# Minibinder design against a TerB family tellurite resistance protein

The target was a TerB family tellurite resistance protein from Myxococcota, or possibly one domain of it. Its binding site combined an acidic helical face, neighbouring nonpolar side chains and adjoining loops. All structures and outcomes here were computed, with no experiment behind them.

Target sequence: MGTQPPLSVATRNYGLELVKLFLQVVWADHEVTETEAERLKAYAKNLGLHPEHVAELDTYLHGQAPLPPPNLALLKEHRIEVLKSVRRLLQELNIGEDEAEILGELSAMLGASSFPPAR

Starting binder, 93 residues: HEEEEEEEERRRRRFIRRVMMVLTIAYPDVFKRLIKVLAKTGSVEDLIRLMIELSKEYERVRSLFERVLSDPKLMSLFLDRLEVRLARWRRAQ

A model of the two together, with the target as the first chain:
Amino acid sequence: MGTQPPLSVATRNYGLELVKLFLQVVWADHEVTETEAERLKAYAKNLGLHPEHVAELDTYLHGQAPLPPPNLALLKEHRIEVLKSVRRLLQELNIGEDEAEILGELSAMLGASSFPPAR
Amino acid sequence: HEEEEEEEERRRRRFIRRVMMVLTIAYPDVFKRLIKVLAKTGSVEDLIRLMIELSKEYERVRSLFERVLSDPKLMSLFLDRLEVRLARWRRAQ
Repeated sequence: MGTQPPLSVATRNYGLELVKLFLQVVWADHEVTETEAERLKAYAKNLGLHPEHVAELDTYLHGQAPLPPPNLALLKEHRIEVLKSVRRLLQELNIGEDEAEILGELSAMLGASSFPPAR
Repeated sequence: HEEEEEEEERRRRRFIRRVMMVLTIAYPDVFKRLIKVLAKTGSVEDLIRLMIELSKEYERVRSLFERVLSDPKLMSLFLDRLEVRLARWRRAQ
């Protein structure tokens, strides 16, 4: 009977910070619906968030804590994957009409340049 | 016409979404200050004063707040978004 391999600190922190970004993006123009909350929790579990972080997410979704800012510095280290993940989320939530505007603004915040990246 | 007004309302909502995204993701300390002034004073005038001061410090914030401050419909939407966040902040206290 084997033990689960330990999750790296960076992997655990990245997933939670990505979900924090999702909260700010989705809640920017409306209060999150129950359906959206369920989809966000499912997405967090598919990312492999530790159960402790899923529980933390649940406190935000139920209004037990203010919506947290994401660690933007950490997310910048993974900017391309962050943008791909947000695009996927927006498509799952049927926010495709505004996708380009949202991703463009996130790209500017994450410091991603037009392709190819500046050296 | 009603179709033009609905389209303009959608544009305002998209812009306020952008303002909220920038504040909560890129300028969380600015956002926190806006929530705190409303929580402490309940004063829209104090909020507007703070928005003007913050616009002097941050070019990106300035470009957004100039539009919000000049358009009562944008200000109303922005205040609505802030009130939702203030309510959550208060419940968490």

The binder's first helix lay against target Gln24, Ala28 and the stretch from Glu97 to Met109, while its fifth helix met target Trp27 and the loop around Pro66. Each step made substitutions in the running best, initially the starting binder, and was compared with it.

## R91A

R91A ranked about level with the starting binder. Both arginine and alanine at this fifth-helix position only grazed target Gly63, so shortening the side chain removed little direct contact.

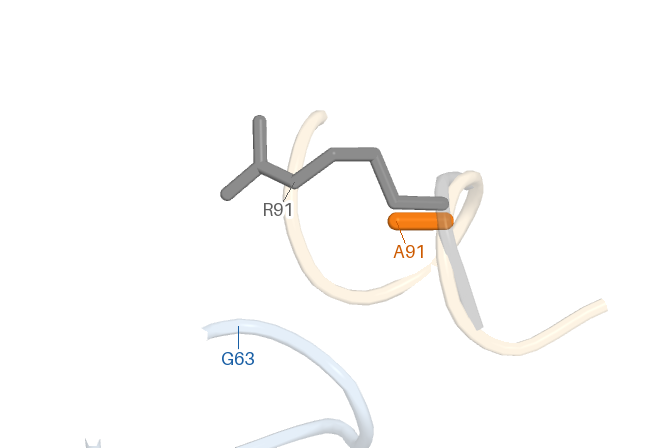
R91A beside target Gly63, with the old side chain gray, the new one orange and target residues blue. The close-ups each come from a single predicted structure, whose polar contacts are dashed; some don't hold up in repeat predictions, and the text doesn't count them.

## P28Q and R85Q

P28Q with R85Q came out far behind in the prediction. In the binder's second helix, Gln28 kept proline's contact with target Pro69 and added a backbone hydrogen bond to Pro70. Binder Arg85 had hydrogen-bonded to target Gln24 and rested on Leu67, whereas glutamine only brushed that region. Losing either arginine's reach or proline's rigidity could have been responsible.

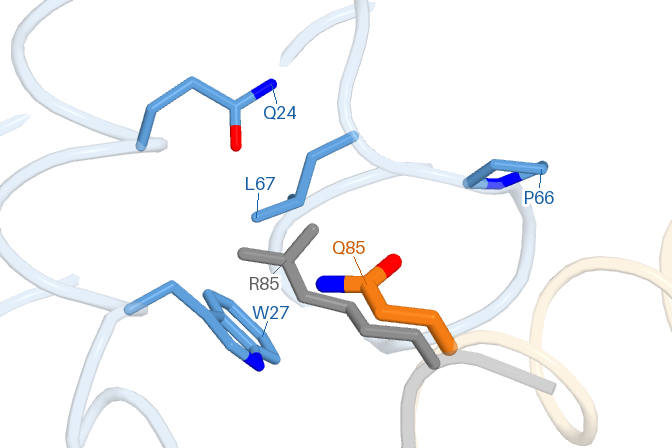
R85Q with target Gln24, Trp27, Pro66 and Leu67.

## V22Q and P28E

The V22Q and P28E pair ranked lower. Binder Gln22 retained valine's contacts with target Glu105 and Met109 and gained a hydrogen bond to Glu105, while binder Glu28 still met target Pro69. These contacts did not explain the setback, although removing proline may have loosened the binder's local shape.

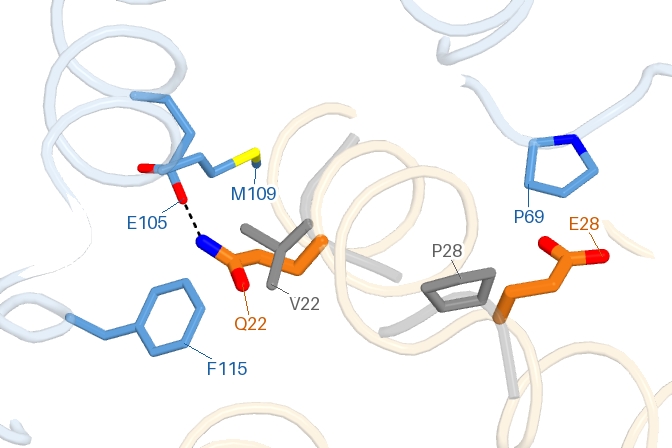
V22Q and P28E with target Pro69, Glu105 and Met109.

## M21L and V22N

M21L together with V22N came out ahead in the prediction and became the running best. Binder Met21 had lain against target Ile102, Glu105 and Leu106, but the shorter, branched leucine settled against target Val25 and Ala28. Binder Asn22 kept valine's contact with target Met109 and hydrogen-bonded to Glu105. A snugger nonpolar fit or the new polar bond may have helped, but neither substitution was tried alone.

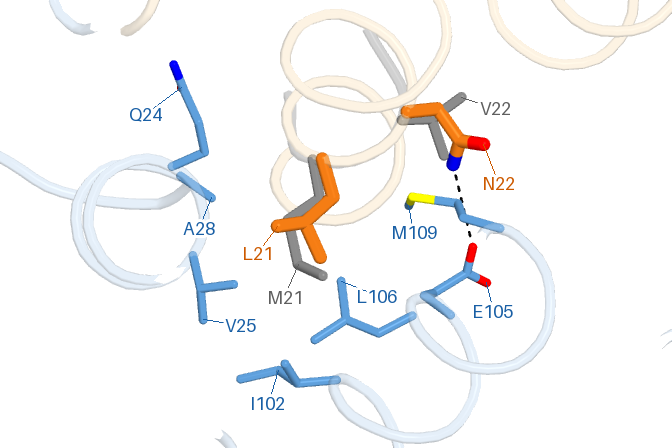
M21L and V22N with target Val25, Ala28, Ile102, Glu105, Leu106 and Met109.

## E2L

E2L left the ranking essentially unchanged. Neither side chain at this position, near the binder's N-terminus, made lasting contact with the target.

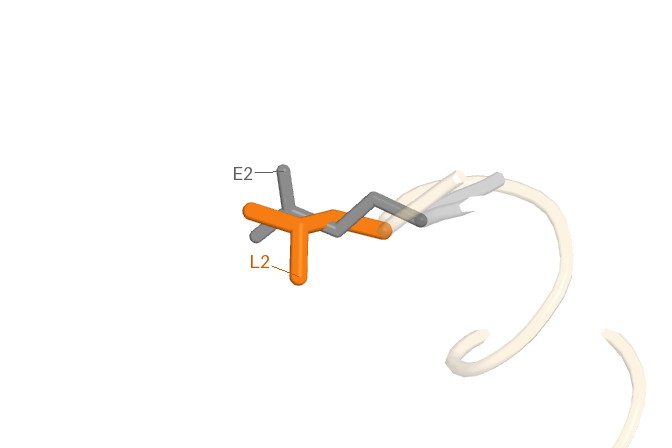
E2L, with no target residue near enough to draw.

## R88Y

With R88Y, the design ranked lower. Binder Arg88 had lain against target Trp27 and Leu67 and hydrogen-bonded to the Tyr60 backbone. Tyrosine kept that bond and Leu67 and reached target Gly63 and Pro66, but lost Trp27, which may have been the more valuable partner.

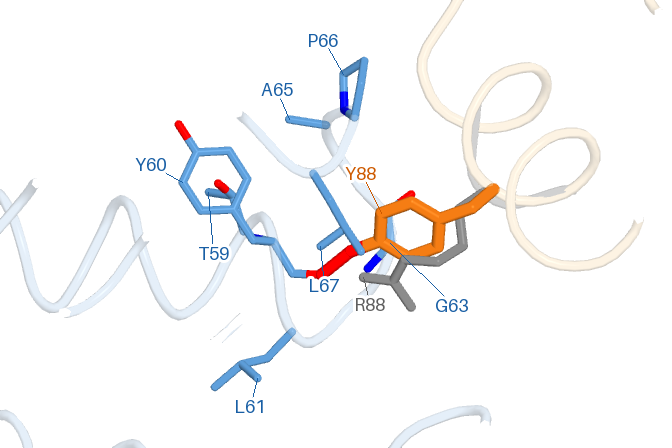
R88Y with target Tyr60, Gly63, Pro66 and Leu67.

## R14F and R85K

R14F plus R85K fell behind in the prediction. Binder Phe14 still touched target Asp98 and Glu101 but could not form arginine's salt bridges to them. Binder Lys85 bonded to the target Trp27 backbone, abandoning Gln24 and Leu67. Either loss was a plausible cause.

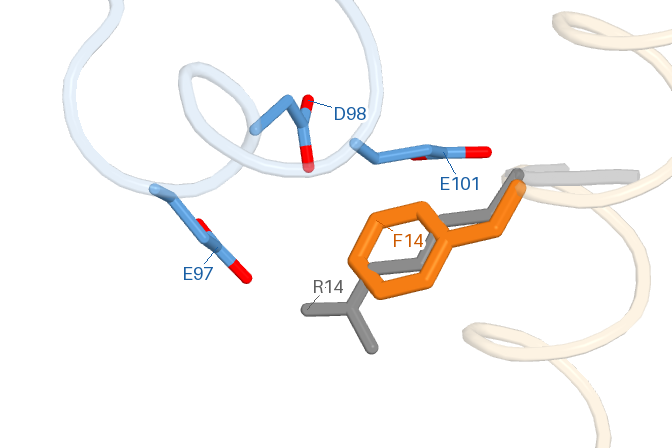
R14F with target Glu97, Asp98 and Glu101.

## L21F and I25L

Combining L21F and I25L put the design far behind in the prediction. Binder Phe21 extended beyond target Val25 and Ala28 to Ile102, Glu105 and Leu106. Binder Leu25 kept isoleucine's partners, target Leu21, Gln24 and Met109, and added Pro70. Meanwhile, binder Asn22 lost its hydrogen bond and Arg17 lost some close contacts, suggesting that the new shapes crowded the first helix.

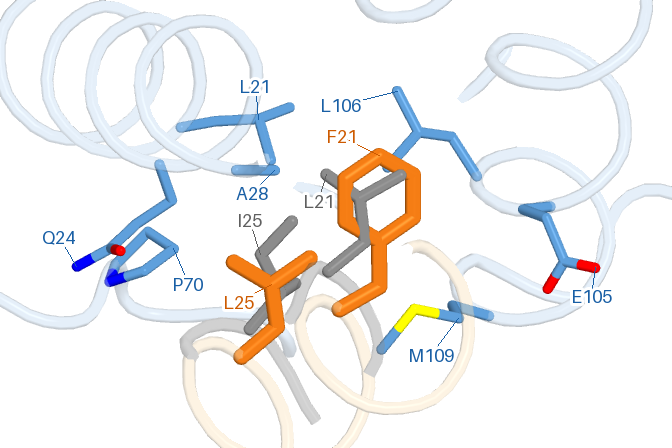
L21F and I25L with target Leu21, Gln24, Ala28, Glu105, Leu106 and Met109.

## T24I

T24I ranked far lower. Binder Thr24 had nestled against target Gln24 and hydrogen-bonded to it. The isoleucine variant could not be placed reliably, so its contacts were unknown. A larger, wholly nonpolar side chain may not have fitted beside the glutamine.

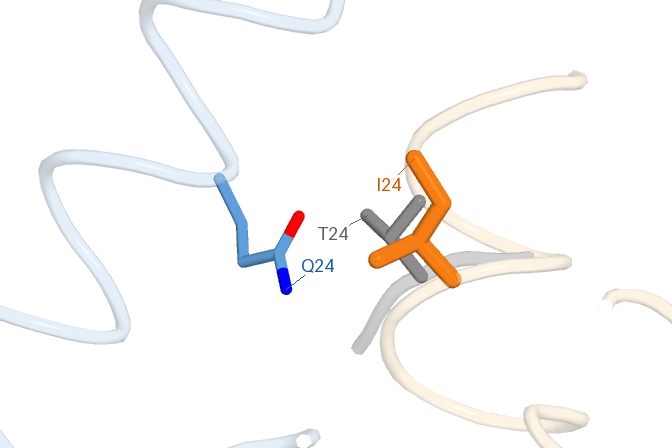
T24I beside target Gln24.

## R17W

The prediction placed R17W far behind. Binder Arg17 had formed salt bridges with target Asp29, Asp98 and Glu101. Tryptophan reached target Leu90 and Ile95 and hydrogen-bonded to the Val25 backbone, but brought no charge. The added nonpolar contact apparently could not replace a positive group among these acids.

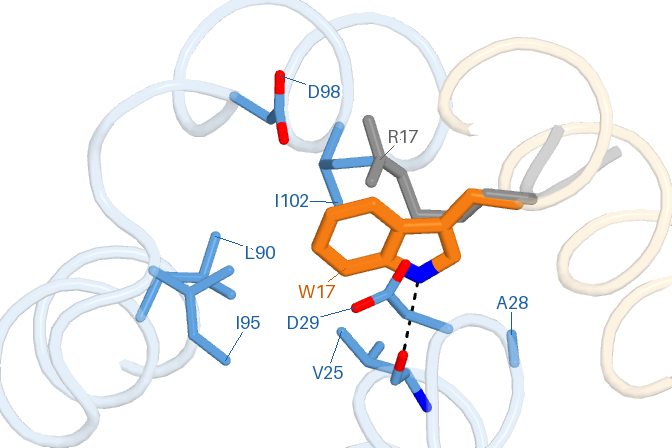
R17W with target Val25, Asp29, Leu90, Ile95 and Asp98.

## E3S and V44T

E3S with V44T made no appreciable difference to the ranking. These positions, in the binder's first and third helices, had no persistent target contact before or after.

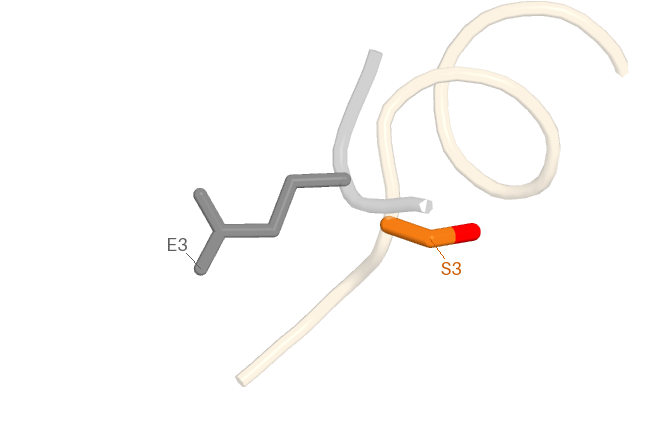
E3S, with no target residue within drawing range.

## R88M

R88M ranked higher and was carried forward as the running best. Methionine gave up arginine's bond to the target Tyr60 backbone, kept Trp27 and Leu67, and added Gly63 and Ala65. Nearby, binder Val84 gained contact with target Trp27, and binder Arg91 with target Gln64. A flexible, uncharged side chain probably suited this largely nonpolar patch better.

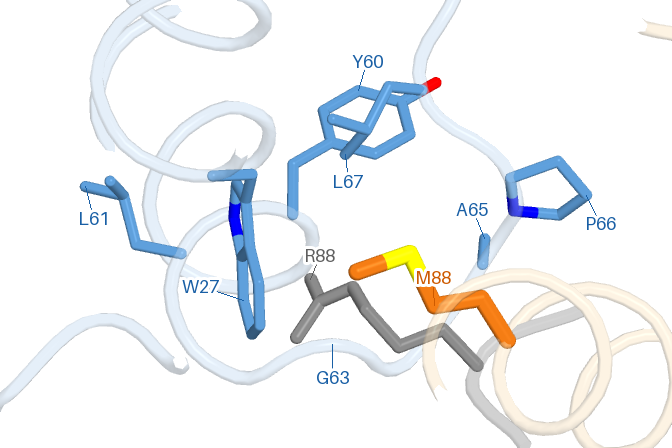
R88M with target Trp27, Tyr60, Gly63, Ala65 and Leu67.

## N22V and T24G

N22V and T24G together kept pace with the running best. Binder Val22 exchanged the hydrogen bond to target Glu105 for contact with Met109, and binder Gly24 lost threonine's bond to target Gln24. Neither bond appeared essential, which pointed to bulk as the likelier problem with isoleucine at binder position 24.

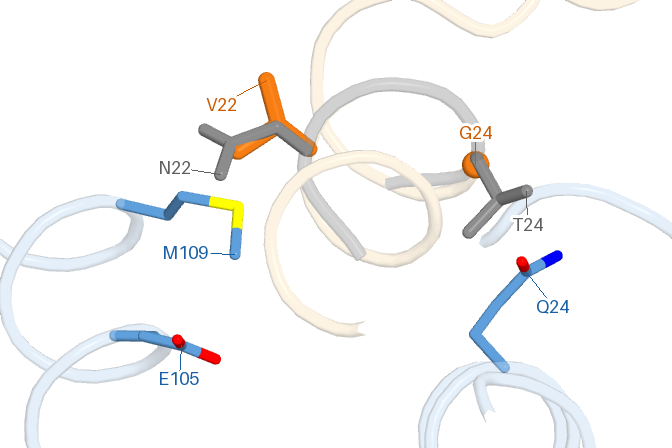
N22V and T24G with target Gln24, Glu105 and Met109.

## I25S

I25S came out roughly even in the prediction. Binder Ile25 had contacted target Leu21, Gln24 and Met109, whereas serine sat by Pro70 and Leu72. A large nonpolar side chain thus seemed optional here.

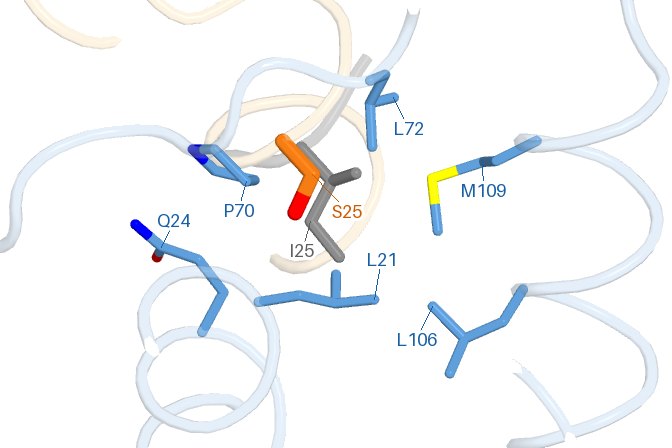
I25S with target Leu21, Gln24, Pro70, Leu72 and Met109.

## P28M and R81N

The design carrying P28M and R81N ranked lower. Binder Met28 preserved the contact with target Pro69. Binder Arg81 had hydrogen-bonded to the backbone of target Trp27 and His30 and lain against Asp29 and His30, but the shorter asparagine only contacted His30. The lost bonds, the lost proline or both may have mattered.

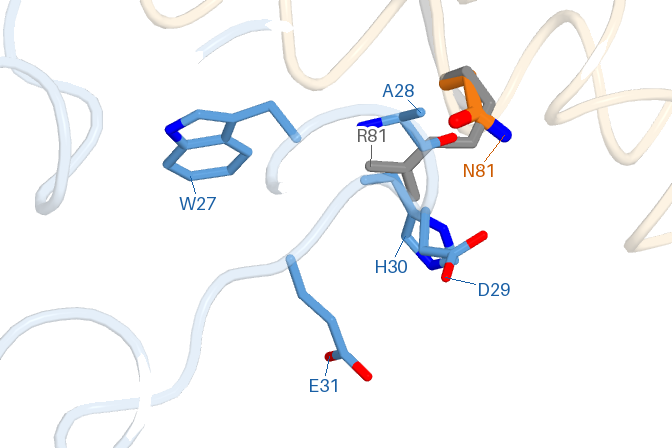
R81N with target Trp27, Asp29 and His30.

## N22V and M75L

Pairing N22V with M75L produced a near tie. Binder Val22 again met target Met109 in place of bonding to Glu105, and binder position 75 stayed clear of the interface. This hinted that binder Leu21 had contributed more than Asn22 to their earlier joint gain.

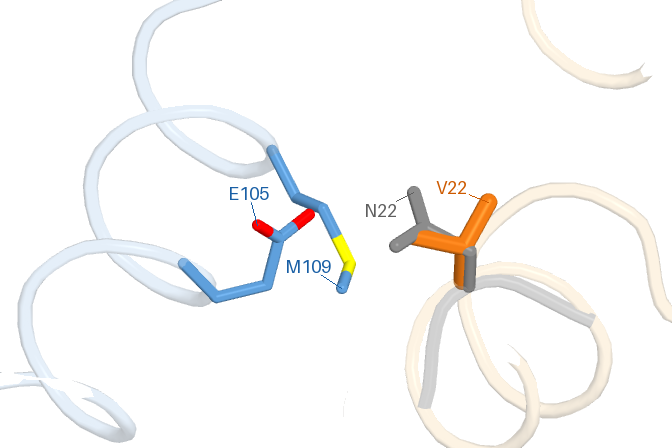
N22V with target Glu105 and Met109.

## R18D

The ranking held about steady with R18D. Binder Arg18 had formed salt bridges with target Glu101 and Glu105, while aspartate put a like charge beside Glu105. The contacts did not explain why this reversal was tolerated.

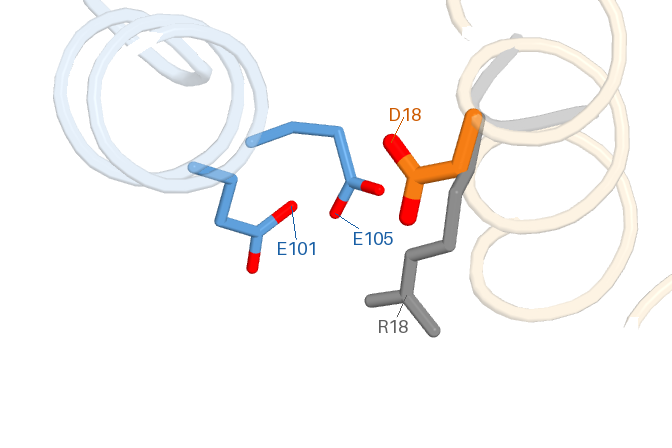
R18D with target Glu101 and Glu105.

## M88F

M88F ranked alongside the running best without replacing it. Phenylalanine met the same target residues as methionine: Trp27, Gly63, Ala65 and Leu67. Since a ring fitted here, tyrosine's earlier setback probably reflected its hydroxyl or its placement away from Trp27.

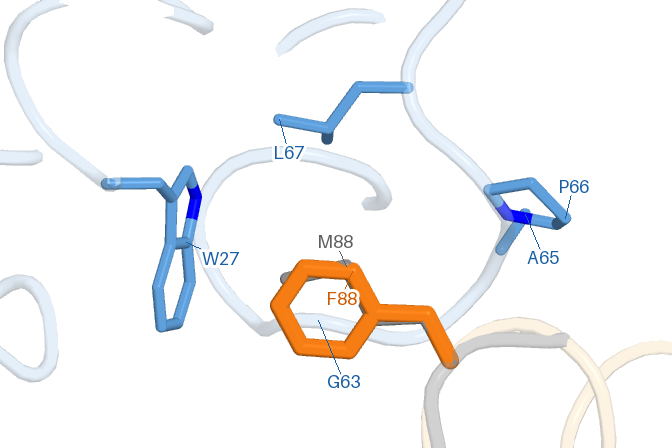
M88F with target Trp27, Gly63, Ala65 and Leu67.

## The resulting design

The best design overall carried M21L, V22N and R88M. It ranked far higher than the starting binder, and its interface was predicted with confidence.

Final sequence: HEEEEEEEERRRRRFIRRVMLNLTIAYPDVFKRLIKVLAKTGSVEDLIRLMIELSKEYERVRSLFERVLSDPKLMSLFLDRLEVRLAMWRRAQ

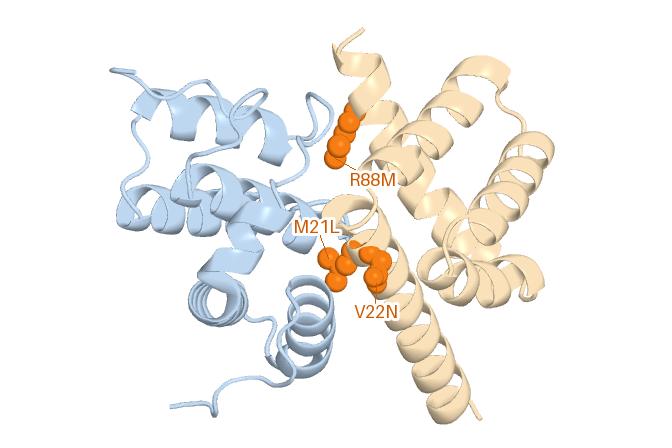
The final complex, with the target pale blue, the binder pale orange and side chains that differ from the start as orange spheres.

## What the target wants from a binder

The predictions favored arginine at binder position 17, facing target Asp29, Asp98 and Glu101, and methionine or phenylalanine at binder position 88, against target Trp27 and Leu67. They also favored a compact side chain at binder position 24 and, less certainly, leucine at binder position 21, beside target Val25 and Ala28.

Designs that replaced binder Arg14, Pro28, Arg81 or Arg85 all ranked lower, though always with a second substitution present, so keeping these residues was the cautious choice. Binder positions 18, 22, 25 and 91 tolerated some change, as did those tried away from the interface.

The predictions disfavored binder Trp17, Ile24, Tyr88 and the combination of Phe21 with Leu25. Reaching more of the target did not by itself improve predicted binding, and matching charge and shape to each patch appeared to matter more.